# Substitutions in a minibinder against a YCII-related domain-containing protein

This site on a YCII-related domain-containing protein from unclassified Elusimicrobiota posed a mixed chemical problem. A small hydrophobic patch lay beside loops rich in glycine and charged residues, so a binder had to cover nonpolar side chains while also satisfying exposed backbone groups. All structures and binding effects described here were predicted by computation, not measured.

Target sequence: MVYVITMKMKEGKTFEPGVIQRHVEHLRSLDDNGRLVVCGPFKDGKGGMVVLRAQSQEEAEGMAKQDPFVAEGFEDYEVRELVAANRNNNYLLDSKQA

Starting sequence of the 82-residue helical binder: SAPEKMLKFADYLRENIDKMDRDELALYMFYLLQNLNSNGMEDPEYQERFFDLIDEMRDEGSDPIEVFRKFLDVFEELVRRQ

The two are predicted to dock like this:
């Protein structure tokens, strides 16, 4: 199942190079384990997103809590399951056209 | 203070600019913007300048180090005015 984790920096927090480096290491680990779909900061500087493969909401929430941005107290997060829409299911419109 | 931490972060990035590629420099541009936003330092004129430089960084024909230096100049200007 696919989960979207949105993250937003807590008011008054300031990222430092160290936590950014630890965040990237966390993302690499997720990717190495086949869990990362896509991630990145929003261009407008108002947060970022990490899209994960997980087996449950509870697992995805645990993965979000392990992110150094969250664990070290820089960001709040929200986890939402995404119902995948792509060419294989005609973007959920018609799944039988194989 | 938040301004002092942001300027210290910019100093760190200047000192390490030659160790970073285009993608890493672009990454730091976004996190510098997040620091501004979380501390209430948004300004529409500066935001437009930041977006133009982010777009220039994405252009494979640009010099990523020179673009990033310009970004830091604008960033420091805004932070020092706070």
């Amino acid at each position: 199942m696919v989960y979207v984790i949105t993250m937003k920096m807590k008011e008054g927090k300031t990222f430092e190079p160290g936590v950014i480096q630890r965040h990237v290491e966390h993302l690499r680990s997720l990717d190495d384990n086949g869990r990362l779909v896509v991630c990145g900061p929003f261009k407008d500087g108002k947060g970022g997103m990490v899209v994960l493969r997980a087996q449950s909401q509870e697992e995805a929430e645990g993965m979000a809590k392990q992110d150094p941005f969250v664990a070290e107290g820089f960001e709040d997060y929200e986890v939402r399951e995404l119902v995948a829409a792509n060419r294989n299911n005609n973007y959920l419109l018609d799944s039988k056209q194989a | 203070s938040a301004p002092e931490k942001m300027l210290k972060f910019a100093d760190y990035l200047r000192e390490n600019i030659d160790k970073m590629d285009r993608d890493e420099l672009a990454l730091y541009m976004f996190y510098l913007l997040q620091n501004l936003n979380s501390n209430g330092m948004e300004d529409p004129e500066y935001q437009e300048r930041f977006f133009d430089l982010i777009d220039e960084m994405r252009d494979e024909g640009s010099d990523p180090i020179e673009v990033f230096r310009k970004f830091l100049d604008v960033f420091e200007e805004l932070v020092r005015r706070q």

Each design added substitutions to the working design, meaning the best binder up to that point.

1. A2L/F9W/N37G altered the first two binder helices. A2 had grazed target T14, F9 had rested on target F15, P17 and I20, and N37 had hydrogen-bonded to the target backbone at D44 and G45. Predicted binding was far weaker. W9 exchanged target F15 for E16, G37 made only marginal contact, and binder Q34 and S38 each lost a backbone bond. Glycine may have loosened the hold on the loops, although its effect was not isolated.

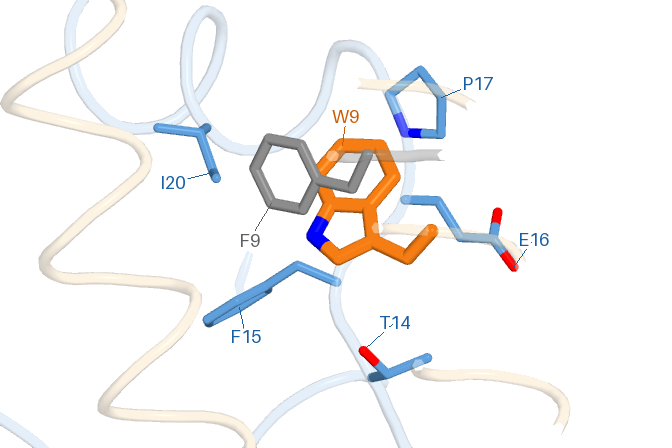
F9W with target T14, F15, E16, P17 and I20, showing the old side chain in gray, the new one in orange and the target in blue. Here and below, any dashes link polar atoms that lie close in one sampled model; the text counts only contacts that most of the models share.

2. Y12F/N35W replaced a tyrosine that touched target P17 and hydrogen-bonded to Q21, and an asparagine that bonded to the target F15 backbone. The pair was predicted to diminish binding greatly. F12 kept only the P17 contact. W35 bonded to the target K13 backbone instead, and binder F9 and Q34 lost contact with target F15, suggesting that the bulky indole disturbed neighboring packing.

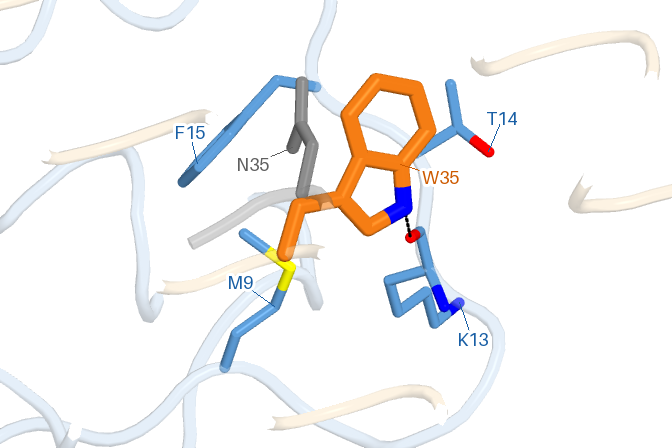
N35W beside target M9, K13, T14 and F15.

3. In N39E/F51N, the original N39 had hydrogen-bonded to target T14 and the K13 backbone, while F51 had covered target K43 and D44. Predicted affinity was lower. E39 touched target G12 and T14 but formed neither bond, and N51 had no lasting contact. Either loss could have contributed; a carboxylate, unlike an amide, cannot donate hydrogen bonds.

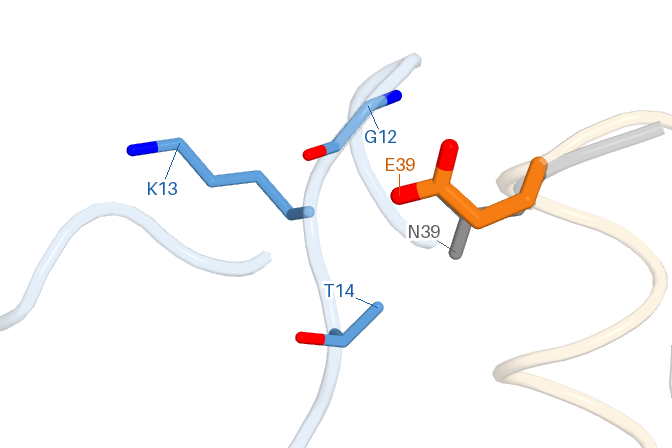
N39E with target G12, K13 and T14.

4. F9V/F51L removed two aromatic rings, one lying against target F15, P17 and I20, the other against target K43 and D44. The change was predicted to be neutral and was not kept. V9 touched target E16 and P17, L51 retained target K43, and binder L27 and Y28 gained contacts with the hydrophobic patch. Neither ring appeared essential, perhaps because neighbors compensated.

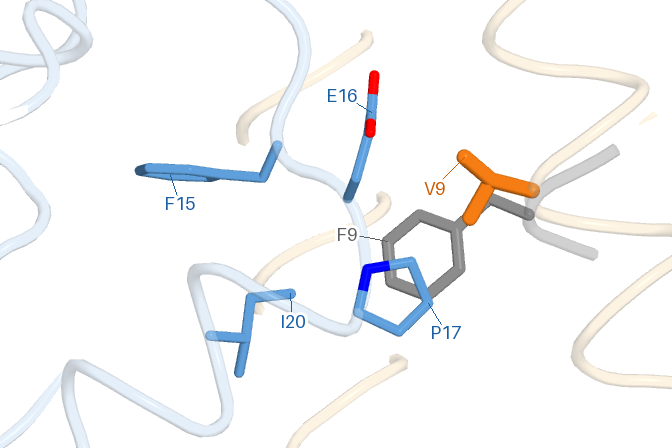
F9V near target F15, E16, P17 and I20.

5. Y31A/S38A shortened two side chains in the second helix. Y31 had contacted target F15, I20 and F69, while S38 had touched target M9 and bonded to the G12 and K13 backbone. The pair was predicted to boost binding and entered the working design. A31 only brushed the patch, A38 kept the M9 contact and the main-chain bond to G12, and binder L27 reached target I20. Less bulk may have let the helix settle differently, although the contacts did not clearly explain the gain.

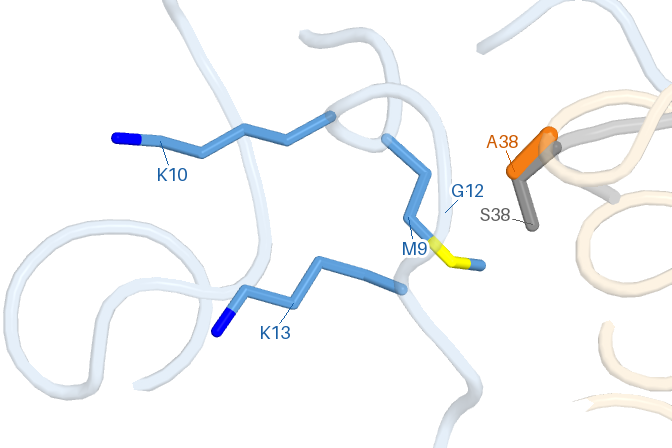
S38A with target M9, K10, G12 and K13.

6. A31L/N35Y/N39M changed three successive helical turns. A31 had lightly touched target F15 and I20, while N35 and N39 had bonded to the target backbone at F15 and K13, respectively. The combination was predicted to be strongly deleterious. The binder could not be placed reliably, so no new contacts could be assigned. Adding bulk while removing two backbone-binding amides was a plausible cause.

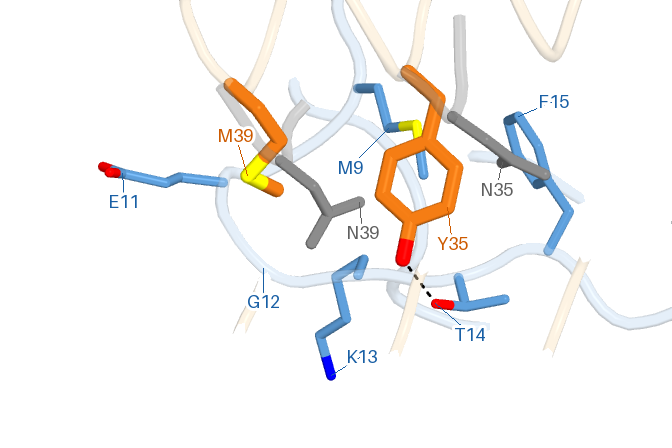
N35Y and N39M with target M9 and E11 through F15.

7. In A38I/F51Y, the alanine had sat against target M9 and bonded to G12, and the phenylalanine had lain on target K43 and D44. Predicted affinity was much lower. Y51 preserved its position's contacts. I38 met target M9, K10 and E11 but lost the G12 bond, and binder N39 lost its hold on target G12 and K13. The branched side chain probably pushed this loop away.

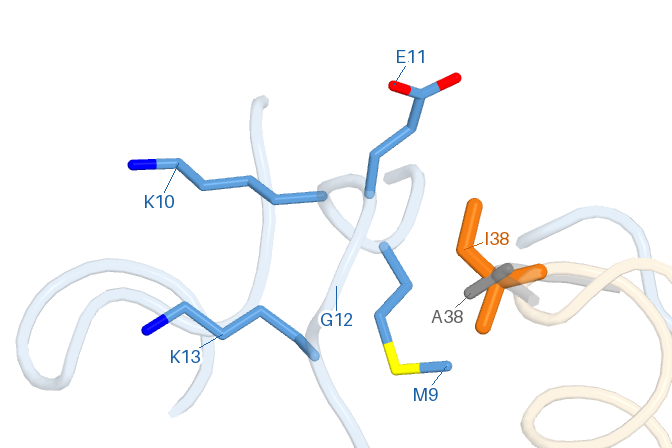
A38I alongside target M9 through K13.

8. N37M/A38R lengthened residues that had contacted target G45 and K46, and target M9 and G12, respectively. It was predicted to destabilize the complex severely. M37 retained only G45. R38 kept the G12 bond and added one to the M9 backbone, but approached the positively charged target K8. Repulsion, crowding or loss of the amide at binder position 37 may have outweighed the extra bond.

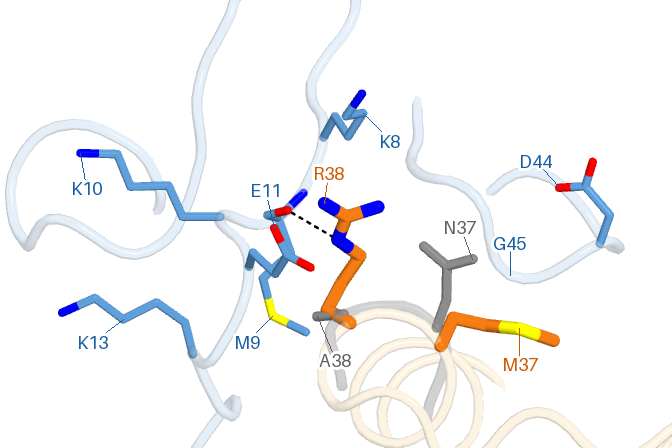
A38R and N37M among target K8, M9, K10, E11, K13, D44 and G45.

9. E42R/F51Y reversed a loop charge that had skimmed target D44 and K46, and added a hydroxyl to the ring on target K43 and D44. Predicted binding was essentially unchanged, and the working design stood. R42 had no persistent contact, while Y51 kept both partners. This apparent tolerance of tyrosine pointed to A38I as the likelier liability in design 7.

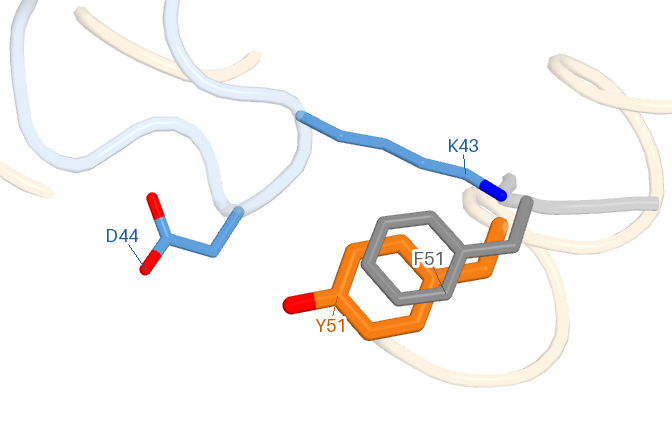
F51Y with target K43 and D44.

10. Y28W/D55N replaced a tyrosine resting on target I20 and an aspartate salt-bridged to target K43. The substitutions were predicted to diminish binding sharply. W28 still touched I20, and N55 formed a hydrogen bond to K43. Losing the charge pair was a likely cost, although the larger ring may also have fitted poorly.

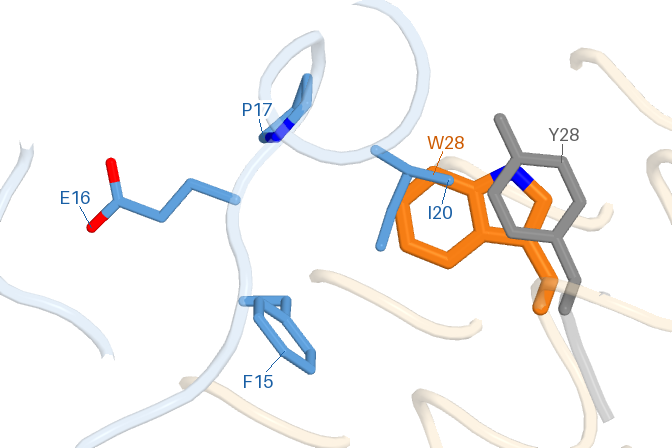
Y28W near target F15, E16, P17 and I20.

11. Before K5T/A38S/R58Y, K5 had grazed target T14, A38 had contacted target M9 and G12, and R58 had lain near the like charge of target K43. The set was predicted to be neutral and was not adopted. T5 packed against T14, S38 regained its bond to the target K13 backbone, and Y58 made no stable contact. Neither the added bond nor the removed charge brought an evident net benefit.

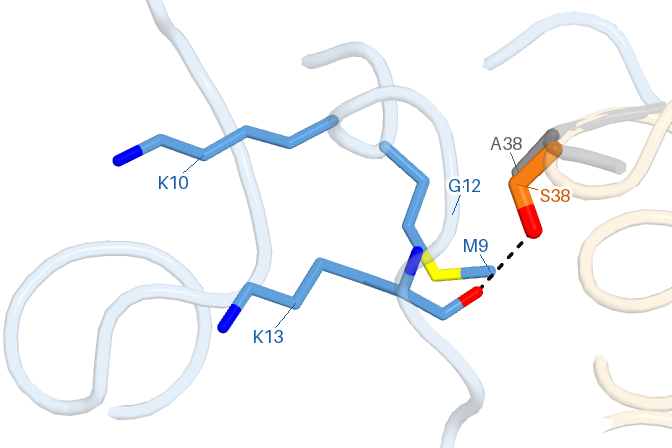
A38S beside target M9, K10, G12 and K13.

12. Y12W/F51I/R81A spanned three helices. Y12 had touched target P17, F51 had touched target K43 and D44, and R81 had lacked a regular partner. Predicted affinity was higher, and all three were carried forward. W12 stayed on P17, I51 kept K43, and A81 remained off the interface. Binder F9, L33 and N35 gained packing on target I20, G45 and F15, respectively, so the benefit may have come from a broader adjustment of fit.

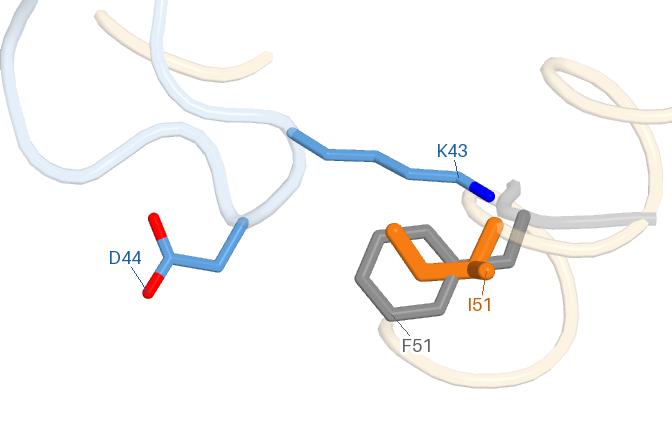
F51I with target K43 and D44.

13. In L27R/E42D/Q47N, the original L27 had packed against target I20, E42 had brushed target K46, and Q47 had bonded to the target D44 backbone. Predicted binding was weaker. R27 touched target I20 and V24 and D42 formed a salt bridge with K46, but N47 lost its bond and binder I51 left target K43. Those losses, or a charge on the hydrophobic patch, may have outweighed the new bridge.

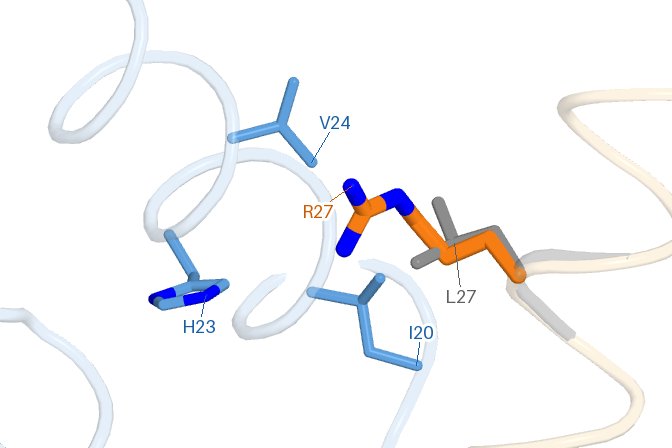
L27R near target I20, H23 and V24.

14. F30M/E42K replaced a ring lying on target P41 and K43 and a glutamate in marginal contact with target K46. The pair was predicted to stabilize the complex and joined the working design. M30 kept both partners, while K42 had no lasting contact. Binder F9 gained target F15 and E16, and binder Y28 hydrogen-bonded to target Q21. Flexible methionine may have eased the fit, but the two effects were not separated.

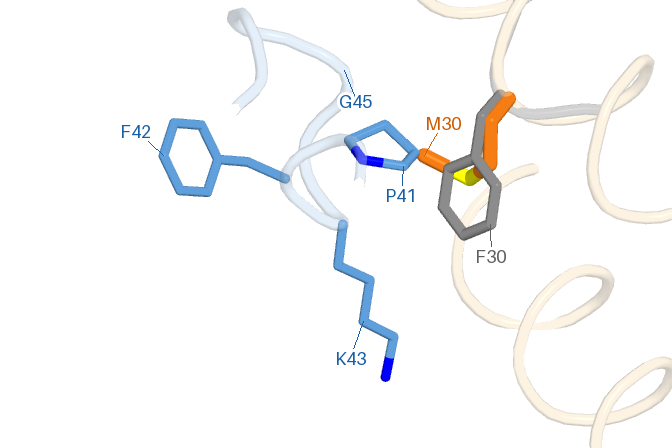
F30M with target P41, F42, K43 and G45.

15. K5A/Q34K changed a lysine at the edge of target T14 and a glutamine against target F15 and G45. Predicted affinity was about the same, so the working design was retained. A5 remained peripheral, and K34 added contacts with target M9 and P41. The cost of partly burying a charge may have offset this wider packing.

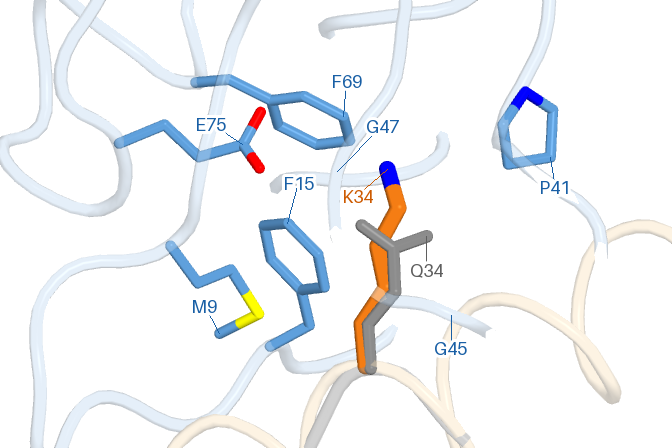
Q34K among target M9, F15, P41, G45, G47, F69 and E75.

16. In Y28W/L33Q, the tyrosine had touched target I20 and bonded to Q21, and the leucine had covered target D44 and G45. The design was predicted to be highly deleterious. W28 contacted target P17 and I20 without the Q21 bond, while Q33 kept G45 and bonded to the target K43 backbone. Together with design 10, this suggested that tryptophan suited binder position 28 poorly, though it was never tested alone.

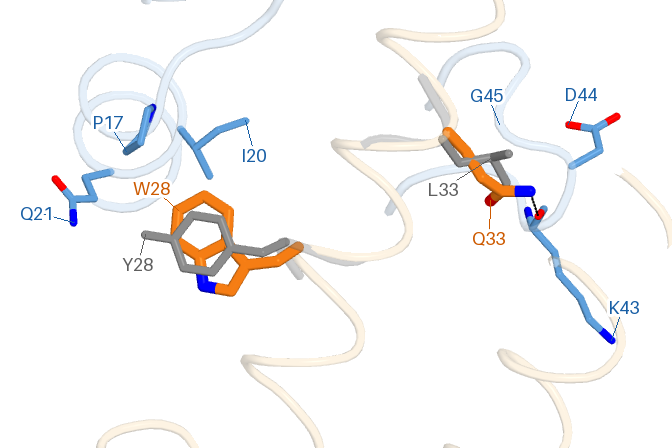
L33Q and Y28W with target P17, I20, Q21, K43, D44 and G45.

17. K5Y/L27I altered the lysine that grazed target T14 and the leucine that rested on target I20. Predicted binding was much weaker. Y5 remained marginal, and I27 scarcely reached I20. Branching closer to the backbone may have withdrawn useful packing, although so small a contact change did not fully explain so large an effect.

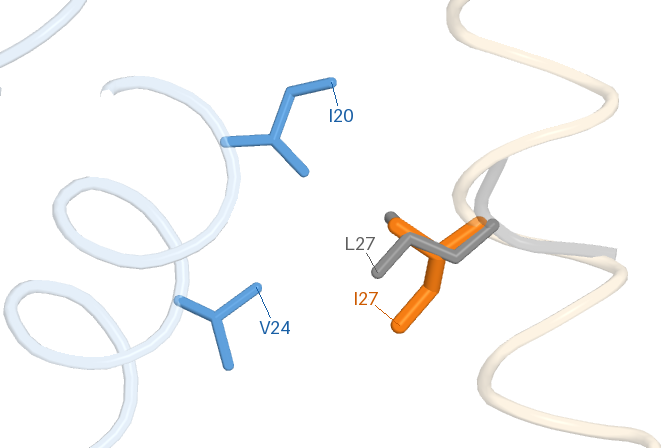
L27I beside target I20 and V24.

The best binder overall was design 14, which carried Y12W/F30M/Y31A/S38A/E42K/F51I/R81A. Its predicted binding was far stronger than that of the starting design, and its interface was modelled with confidence.

Final sequence: SAPEKMLKFADWLRENIDKMDRDELALYMMALLQNLNANGMKDPEYQERFIDLIDEMRDEGSDPIEVFRKFLDVFEELVRAQ

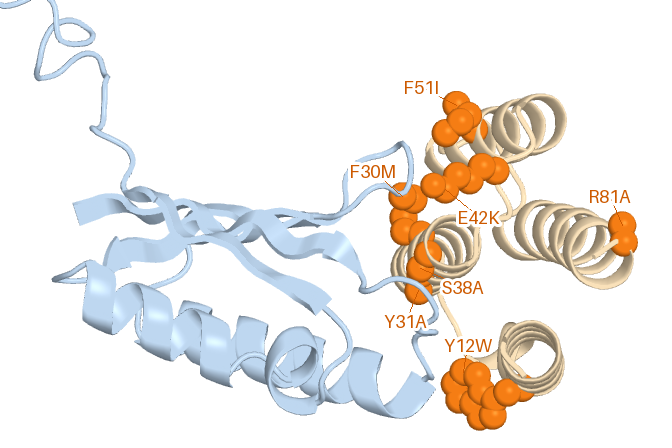
The final complex, with the target in pale blue, the binder in pale orange and side chains that differ from the start as orange spheres.

The predictions favored a binder whose second helix combined nonpolar packing with bonds to the target backbone, although every preference was inferred from grouped substitutions. Binder F9, W12, L27, Y28, A31 and Q34 covered the patch formed by target F15, P17 and I20. Binder N35, N37 and N39 supplied compact amides for the backbone of the two target loops, and position 38 favored a residue as small as alanine or serine. Around target P41 to G45, the preferred arrangement was nonpolar packing from binder M30, L33, I51 and I54, a backbone bond from Q47, and a salt bridge from D55 to target K43.

The predictions disfavored designs with bulky residues at binder positions 35 or 38, replacements of the three asparagines, tryptophan at 28, arginine or isoleucine at 27, or loss of the charge at 55. Additional contacts alone did not reliably raise predicted affinity; what the better designs shared was a small residue beside the target loop and the retention of the neighboring asparagines.